# Substitutions in a minibinder against G-protein-signaling modulator 2

The binder covered a helical face of G-protein-signaling modulator 2 from Clupeocephala, together with a largely hydrophobic target strand. All structures were computer models, so every binding effect described here is a prediction, not a measurement.

Target sequence: MESSCLDLALEGERLCKSGDYRVGVSFFESAIQVGTEDLQILSAIYSQLGNAYFHLQEYNKALEYHRHDLTLTRTIGDDLGEAKASGNLGNTLKLLGRYDEAVVCCQRHLDITRAMYDKVGHLLVVSQNNKDLF

Starting 81-residue binder: MEKERLSEEKVRKIVTKALNERYGGVEIFDFMELEDEEGDQYYTLVLKKKNGDKEYLVQIYEDVENDELILRMPPEEELKK

Backbone model:
């Protein structure tokens, strides 16, 4: 059985969930090498690579992959993906001490999410004791 | 004399419990504390229903004065499917 891009990416995900980030990264990078025409799968790979490198404390590599994911999600019009990439990018920039850049990314993340939920979302109020007040 | 904000870990625990109790069986990813351009701290997470494919963003602000967390949620109908 020959491994597909998706199969390699799923194994990378499993390894990262178990804490094996270095091995997980190698699987994700192999998935990219195999390639895919499914840009949603590619976006998921970039996102998870960014997160894996973040956990490995290789923040500049994390930044690189989150930036790739941001560009891709914008290109394909994936609003949820763009919001996730913007938030992850902002978090990575914060860890790098690049706070002014981080804030811009975080504001983008908020702006997209607010636009998505502006008239159809709802607010849920939760007490400190985890009671649903409404 | 000012009330203190909850720790990130406590916020994660409270929100996870509340979402699981309300919607039954959710997966929570990418929990992060971020700061907006006004200097206000907020949290964000990705929410997915168990056995569902669709992901949702949730944003959380703390109302320290009232000991409450305010969650900006996707449409209720999306979560009850």
């Amino acid at each position: 059985m020959e491994s597909s891009c998706l199969d390699l990416a799923l194994e990378g995900e499993r390894l990262c969930k178990s804490g094996d980030y270095r091995v997980g990264v190698s699987f994700f990078e192999s998935a990219i090498q195999v390639g895919t025409e499914d840009l949603q799968i590619l976006s998921a790979i970039y996102s998870q690579l960014g997160n894996a490198y973040f956990h490995l404390q290789e923040y500049n590599k994390a930044l690189e992959y989150h930036r790739h994911d941001l560009t891709l999600t914008r290109t394909i019009g994936d609003d949820l993906g763009e919001a996730k990439a913007s938030g992850n990018l902002g978090n990575t920039l914060k860890l790098l001490g690049r706070y002014d850049e981080a804030v811009v990314c975080c504001q983008r993340h908020l702006d997209i999410t607010r636009a998505m939920y502006d008239k159809v979302g709802h607010l849920l109020v939760v007490s400190q004791n985890n009671k649903d007040l409404f | 004399m000012e009330k203190e904000r909850l720790s990130e870990e406590k916020v994660r625990k409270i929100v996870t419990k509340a979402l699981n109790e309300r919607y039954g069986g959710v997966e929570i990813f990418d929990f992060m504390e971020l700061e907006d351009e006004e200097g206000d701290q907020y949290y964000t997470l990705v929410l997915k229903k168990k056995n569902g494919d669709k992901e949702y963003l949730v944003q959380i602000y703390e109302d320290v004065e009232n000991d409450e967390l305010i969650l900006r949620m996707p449409p209720e109908e999306e979560l009850k499917k």

Binder residues 67 to 73 paired through backbone hydrogen bonds with target residues H122 to Q128. Other binder strands lay against the helices, around target K84, N91, H109 and L110. Each trial altered the best design so far, called the parent.

## 1. R to N at position 72

Binder R72 touched target L123 and the similarly charged R114. With asparagine there, the complex was predicted to form more readily, and this variant became the parent. N72 retained only the L123 contact, while binder L57 gained packing on target A83 and K84. Relief of repulsion between positive charges probably helped.

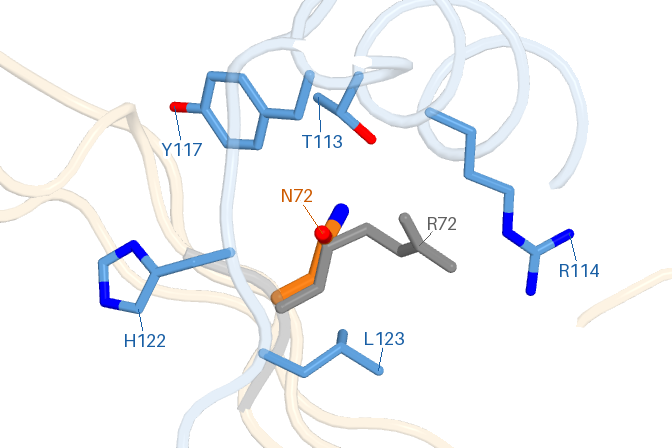
R to N at position 72, with the old side chain gray, the new one orange and target residues, including R114 and L123, blue. Dashes in these pictures mark polar contacts in a single prediction; only those that persist from model to model count as bonds in the text.

## 2. L to F at position 71

Binder L71 paired with the backbone of target L124 and packed against that residue. Predicted recognition deteriorated sharply with phenylalanine. F71 kept those contacts and reached target V126, but binder E37 lost its hydrogen bond to target Q107. The larger ring may have shifted the binder's seating.

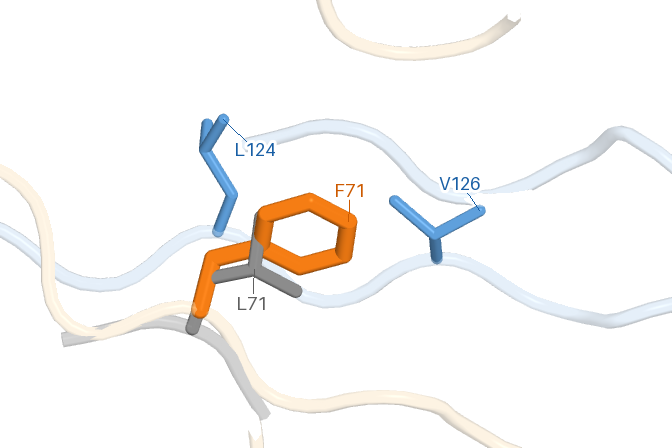
L to F at position 71, beside target L124 and V126.

## 3. E to D at position 37

Binder E37, in a loop, lay against target V103 and Q107 and made a backbone hydrogen bond to the latter. The modeled interface was much less stable after substitution. D37 retained only the packing on Q107, suggesting that the shorter side chain fitted less well.

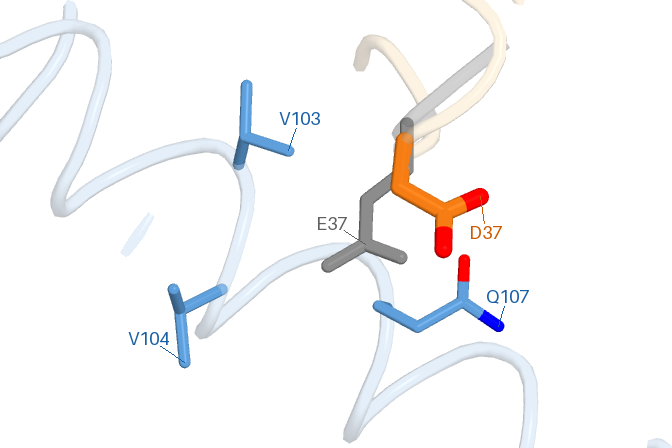
E to D at position 37, near target V103 and Q107.

## 4. D to E at position 30

Binder D30, also in a loop, grazed target N51. The variant roughly tied with the parent on predicted affinity and was not retained. E30 hydrogen-bonded to target N51 and N88, a gain perhaps offset by the cost of ordering and desolvating a longer side chain.

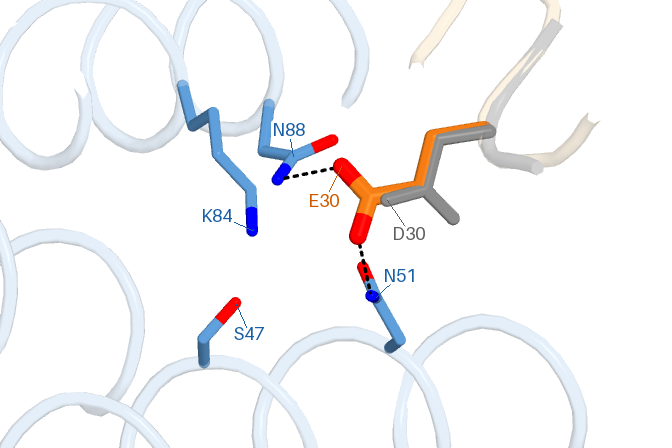
D to E at position 30, with target N51 and N88.

## 5. M to E at position 32

Binder M32 extended from a strand onto target N88 and N91. In the models, glutamate seemed to hurt binding severely. No reliable bound arrangement emerged, so new contacts could not be assigned. Burying a charge in place of a nonpolar side chain may have been costly.

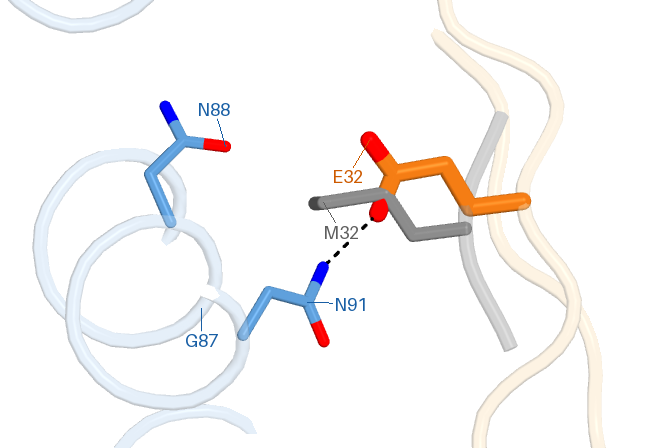
M to E at position 32, with target G87, N88 and N91.

## 6. E to Q at position 37

The parent's E37 contacted target V103 and Q107. With glutamine, the complex was expected to form less readily. Q37 preserved the local contacts, although binder L57 and I70 lost some packing elsewhere. Together with the aspartate result, this suggested that both length and charge mattered.

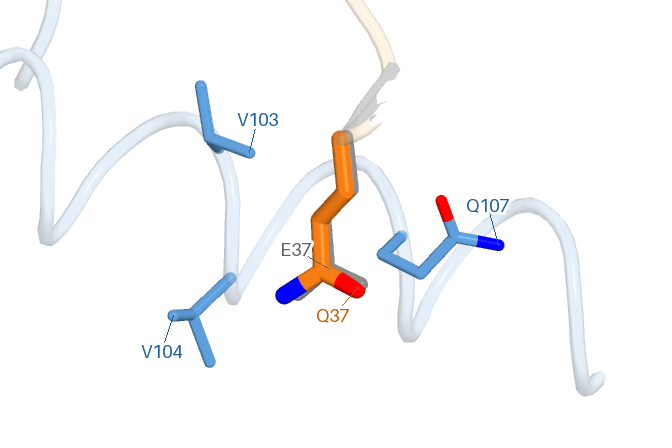
E to Q at position 37, near target V103 and Q107.

## 7. D to I at position 30

Binder D30 had only marginal contact with target N51. Computed recognition deteriorated greatly with isoleucine, and the binder could not be placed with confidence. Since glutamate was tolerated, this loop probably needed a polar or acidic residue.

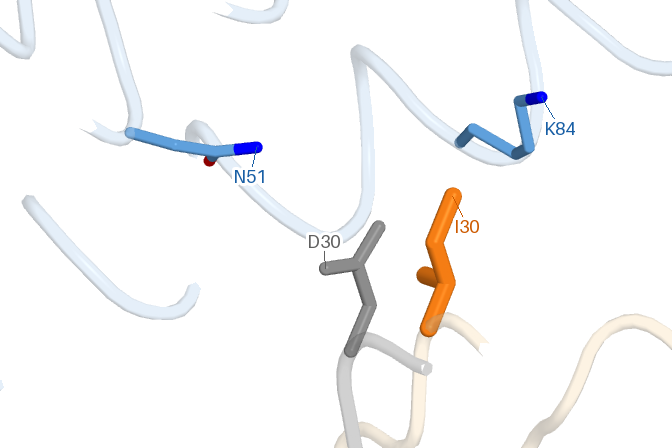
D to I at position 30, with target N51 and K84.

## 8. V to D at position 46

Binder V46, on a strand, brushed target K84. The interface after substitution was predicted to be less stable. D46 formed no salt bridge with that lysine, and binder D36 lost contact with target L110. Aspartate's poor fit to strand geometry may have contributed.

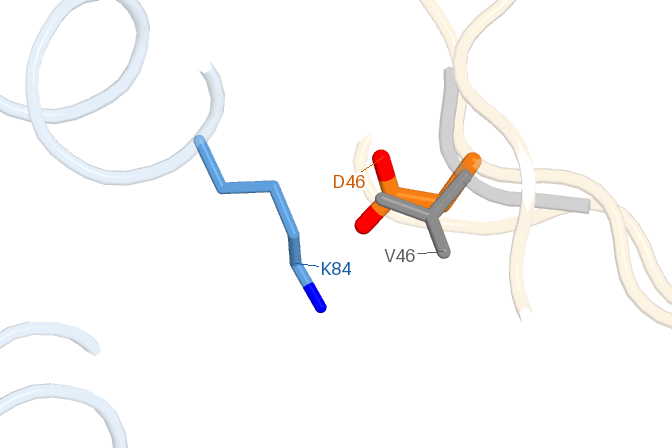
V to D at position 46, beside target K84.

## 9. L to Y at position 69

Binder L69 paired with the backbone of target V126 and touched target Q128. Against the parent, the variant lost heavily on predicted affinity. Y69 kept these contacts, but others rearranged, and binder Y42 lost its hydrogen bond to target H109. Leucine's shape may have helped position the sheet.

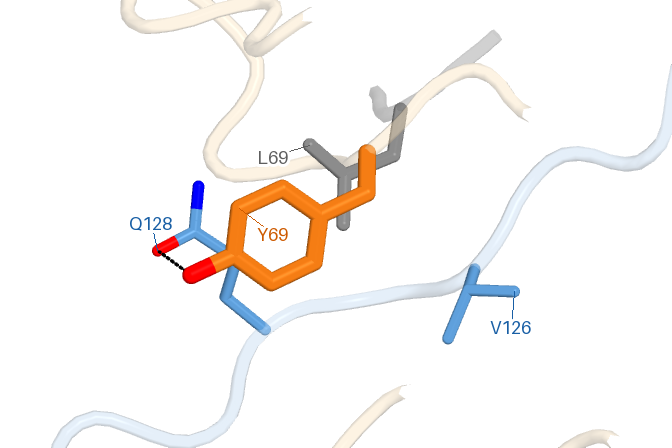
L to Y at position 69, beside target V126 and Q128.

## 10. T to S at position 44

Binder T44, on a strand, packed against and hydrogen-bonded to target H109. Serine seemed to help modeled binding and was carried forward. S44 kept the bond without the packing, while binder Q59 gained hydrogen bonds to the same histidine. Removing a methyl group possibly let the polar groups settle more favorably.

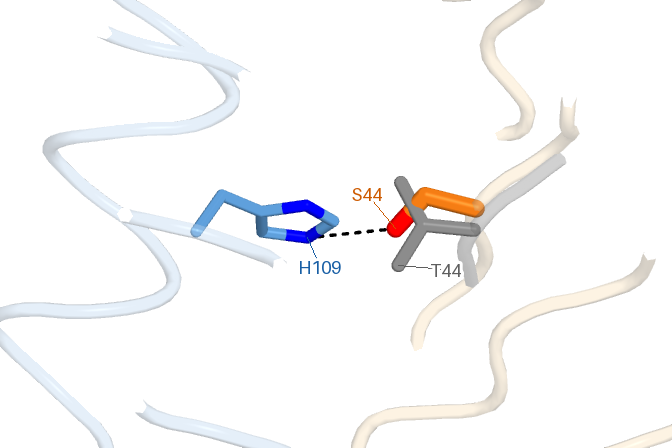
T to S at position 44, beside target H109.

## 11. L to A at position 69

In the new parent, L69 made backbone hydrogen bonding with target V126. With alanine, the complex was predicted to form far less readily. The pairing survived, but binder E37 lost its bond to target Q107 and binder Y42 its packing on target C106. Leucine again appeared to support the interface indirectly.

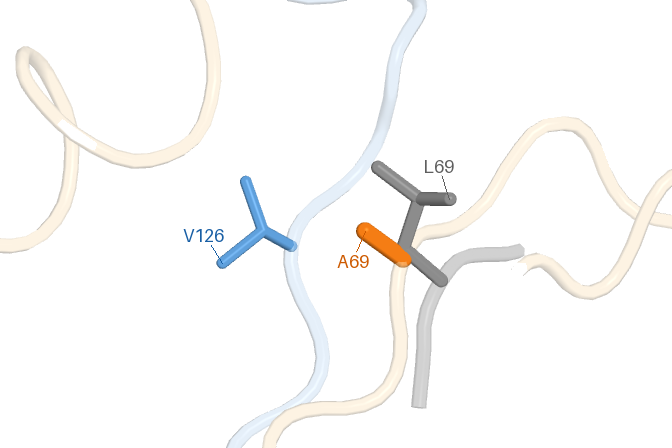
L to A at position 69, beside target V126.

## 12. V to I at position 46

Binder V46 scarcely reached target K84. Predicted recognition deteriorated with isoleucine. I46 packed against the lysine and binder P75 reached target G121, so the contacts did not explain the loss.

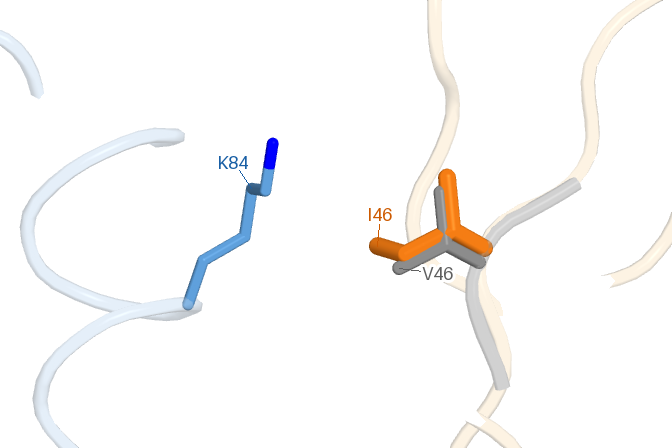
V to I at position 46, beside target K84.

## 13. Q to S at position 59

Binder Q59, on a strand, hydrogen-bonded to target H109 and T113 and packed against both, as well as target L110. The computed interface was less stable with serine. S59 retained only a glancing contact with L110 and was probably too small to cover this patch.

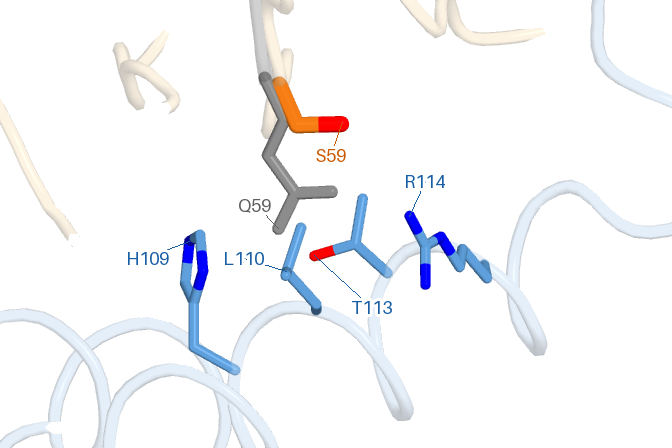
Q to S at position 59, facing target H109, L110 and T113.

## 14. M to I at position 73

Binder M73 paired with the backbone of target H122 and rested against target H122 and L124. The variant lost to the parent by a wide margin on predicted affinity. I73 merely grazed target Y117, and binder P74 also lost its hydrogen bond to H122. Branching near the backbone may have disrupted this end of the paired strands.

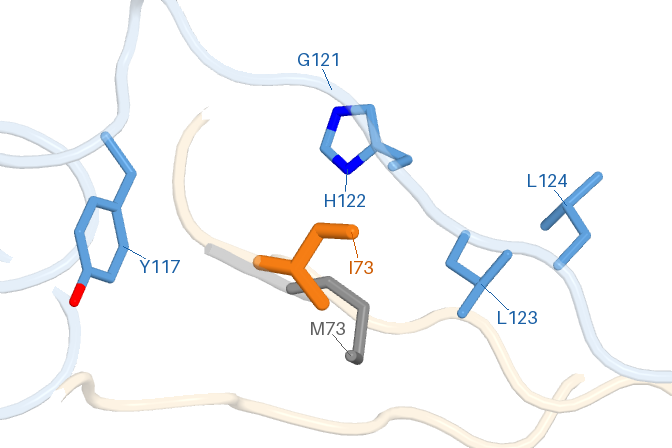
M to I at position 73, with target Y117, H122 and L124.

## 15. D to E at position 36

Binder D36, on a strand, lightly touched target V103, Q107 and L110. Glutamate appeared to hurt predicted binding considerably. E36 packed against L110 and formed a salt bridge with target R114, but binder Q59 lost its L110 contact and its bond to the backbone of target H109. The longer side chain may have displaced more useful interactions.

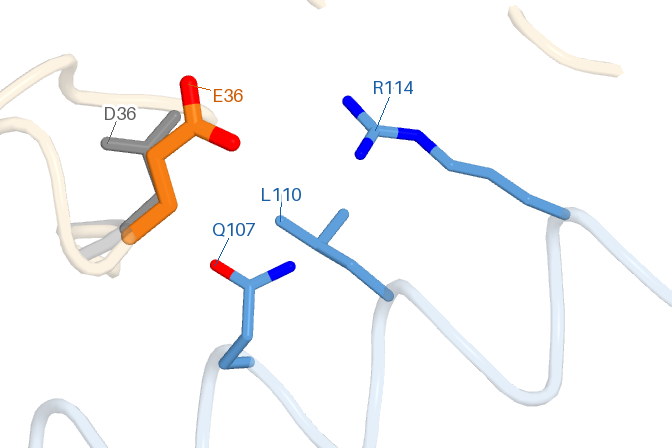
D to E at position 36, near target Q107, L110 and R114.

## 16. L to I at position 69

Binder L69 was paired with target V126. With isoleucine, the complex was expected to form much less readily. The pairing persisted, but binder I14 and I70 lost contact with target Q128 and V125, respectively. Since even an isomer fared poorly, shape probably mattered beyond size and hydrophobicity.

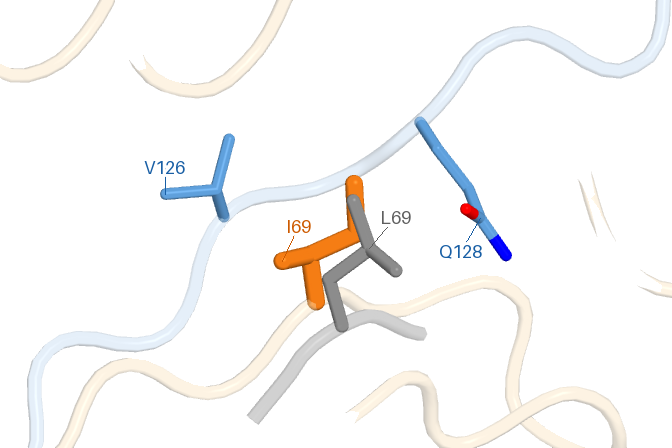
L to I at position 69, beside target V126 and Q128.

## 17. Q to T at position 59

Binder Q59 spanned target H109, L110 and T113, hydrogen-bonding to the polar residues. Predicted recognition improved with threonine, which was retained. T59 gave up those bonds but still packed against L110. Its methyl group and preference for strands may explain the contrast with serine, and it may have cost less to immobilize than glutamine.

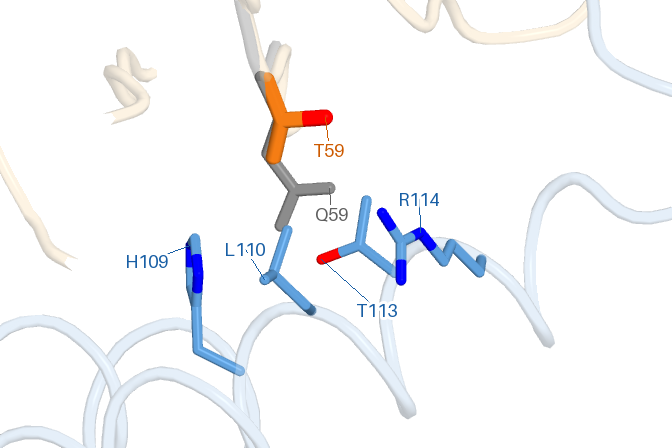
Q to T at position 59, facing target H109, L110 and T113.

## Final design and target preferences

The best design combined R to N at position 72, T to S at position 44 and Q to T at position 59. It was predicted to bind far better than the starting design, with a confidently modeled interface.

Final sequence: MEKERLSEEKVRKIVTKALNERYGGVEIFDFMELEDEEGDQYYSLVLKKKNGDKEYLVTIYEDVENDELILNMPPEEELKK

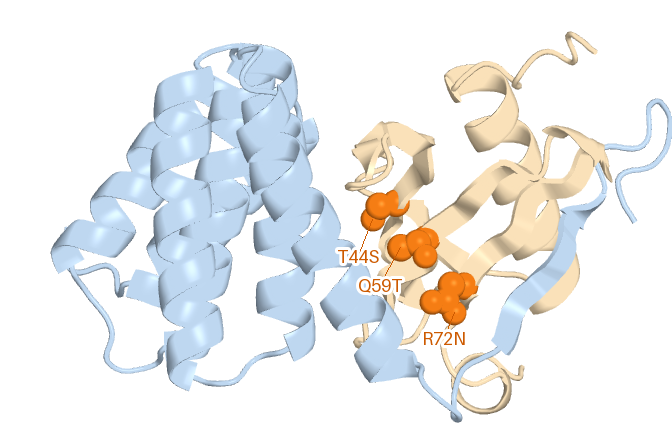
The final complex, with the target pale blue, the binder pale orange and the substituted side chains as orange spheres.

Along the target strand, the predictions favored intact backbone pairing through binder D67, L69, L71 and M73. Leucine at 69 and 71 and methionine at 73 outperformed every replacement tried. At binder position 72, near target R114, a neutral amide was preferred to a positive charge.

On the helical face, binder M32, L34, E37, Y42 and L57 supplied packing, and binder E55 formed a salt bridge with target K84. The models favored nonpolar methionine at binder position 32, glutamate at 37, a small hydroxyl side chain at 44 and compact threonine at 59. They also preferred aspartate at 36, valine at 46 and either acidic residue at 30.

The predictions argued against a negative charge at 32 or 46, a hydrophobic residue at 30, and extra bulk at 36, 46, 69 or 71. Added hydrogen bonds or salt bridges did not by themselves improve predicted binding, which appeared to depend more on preserving the fit across both surfaces.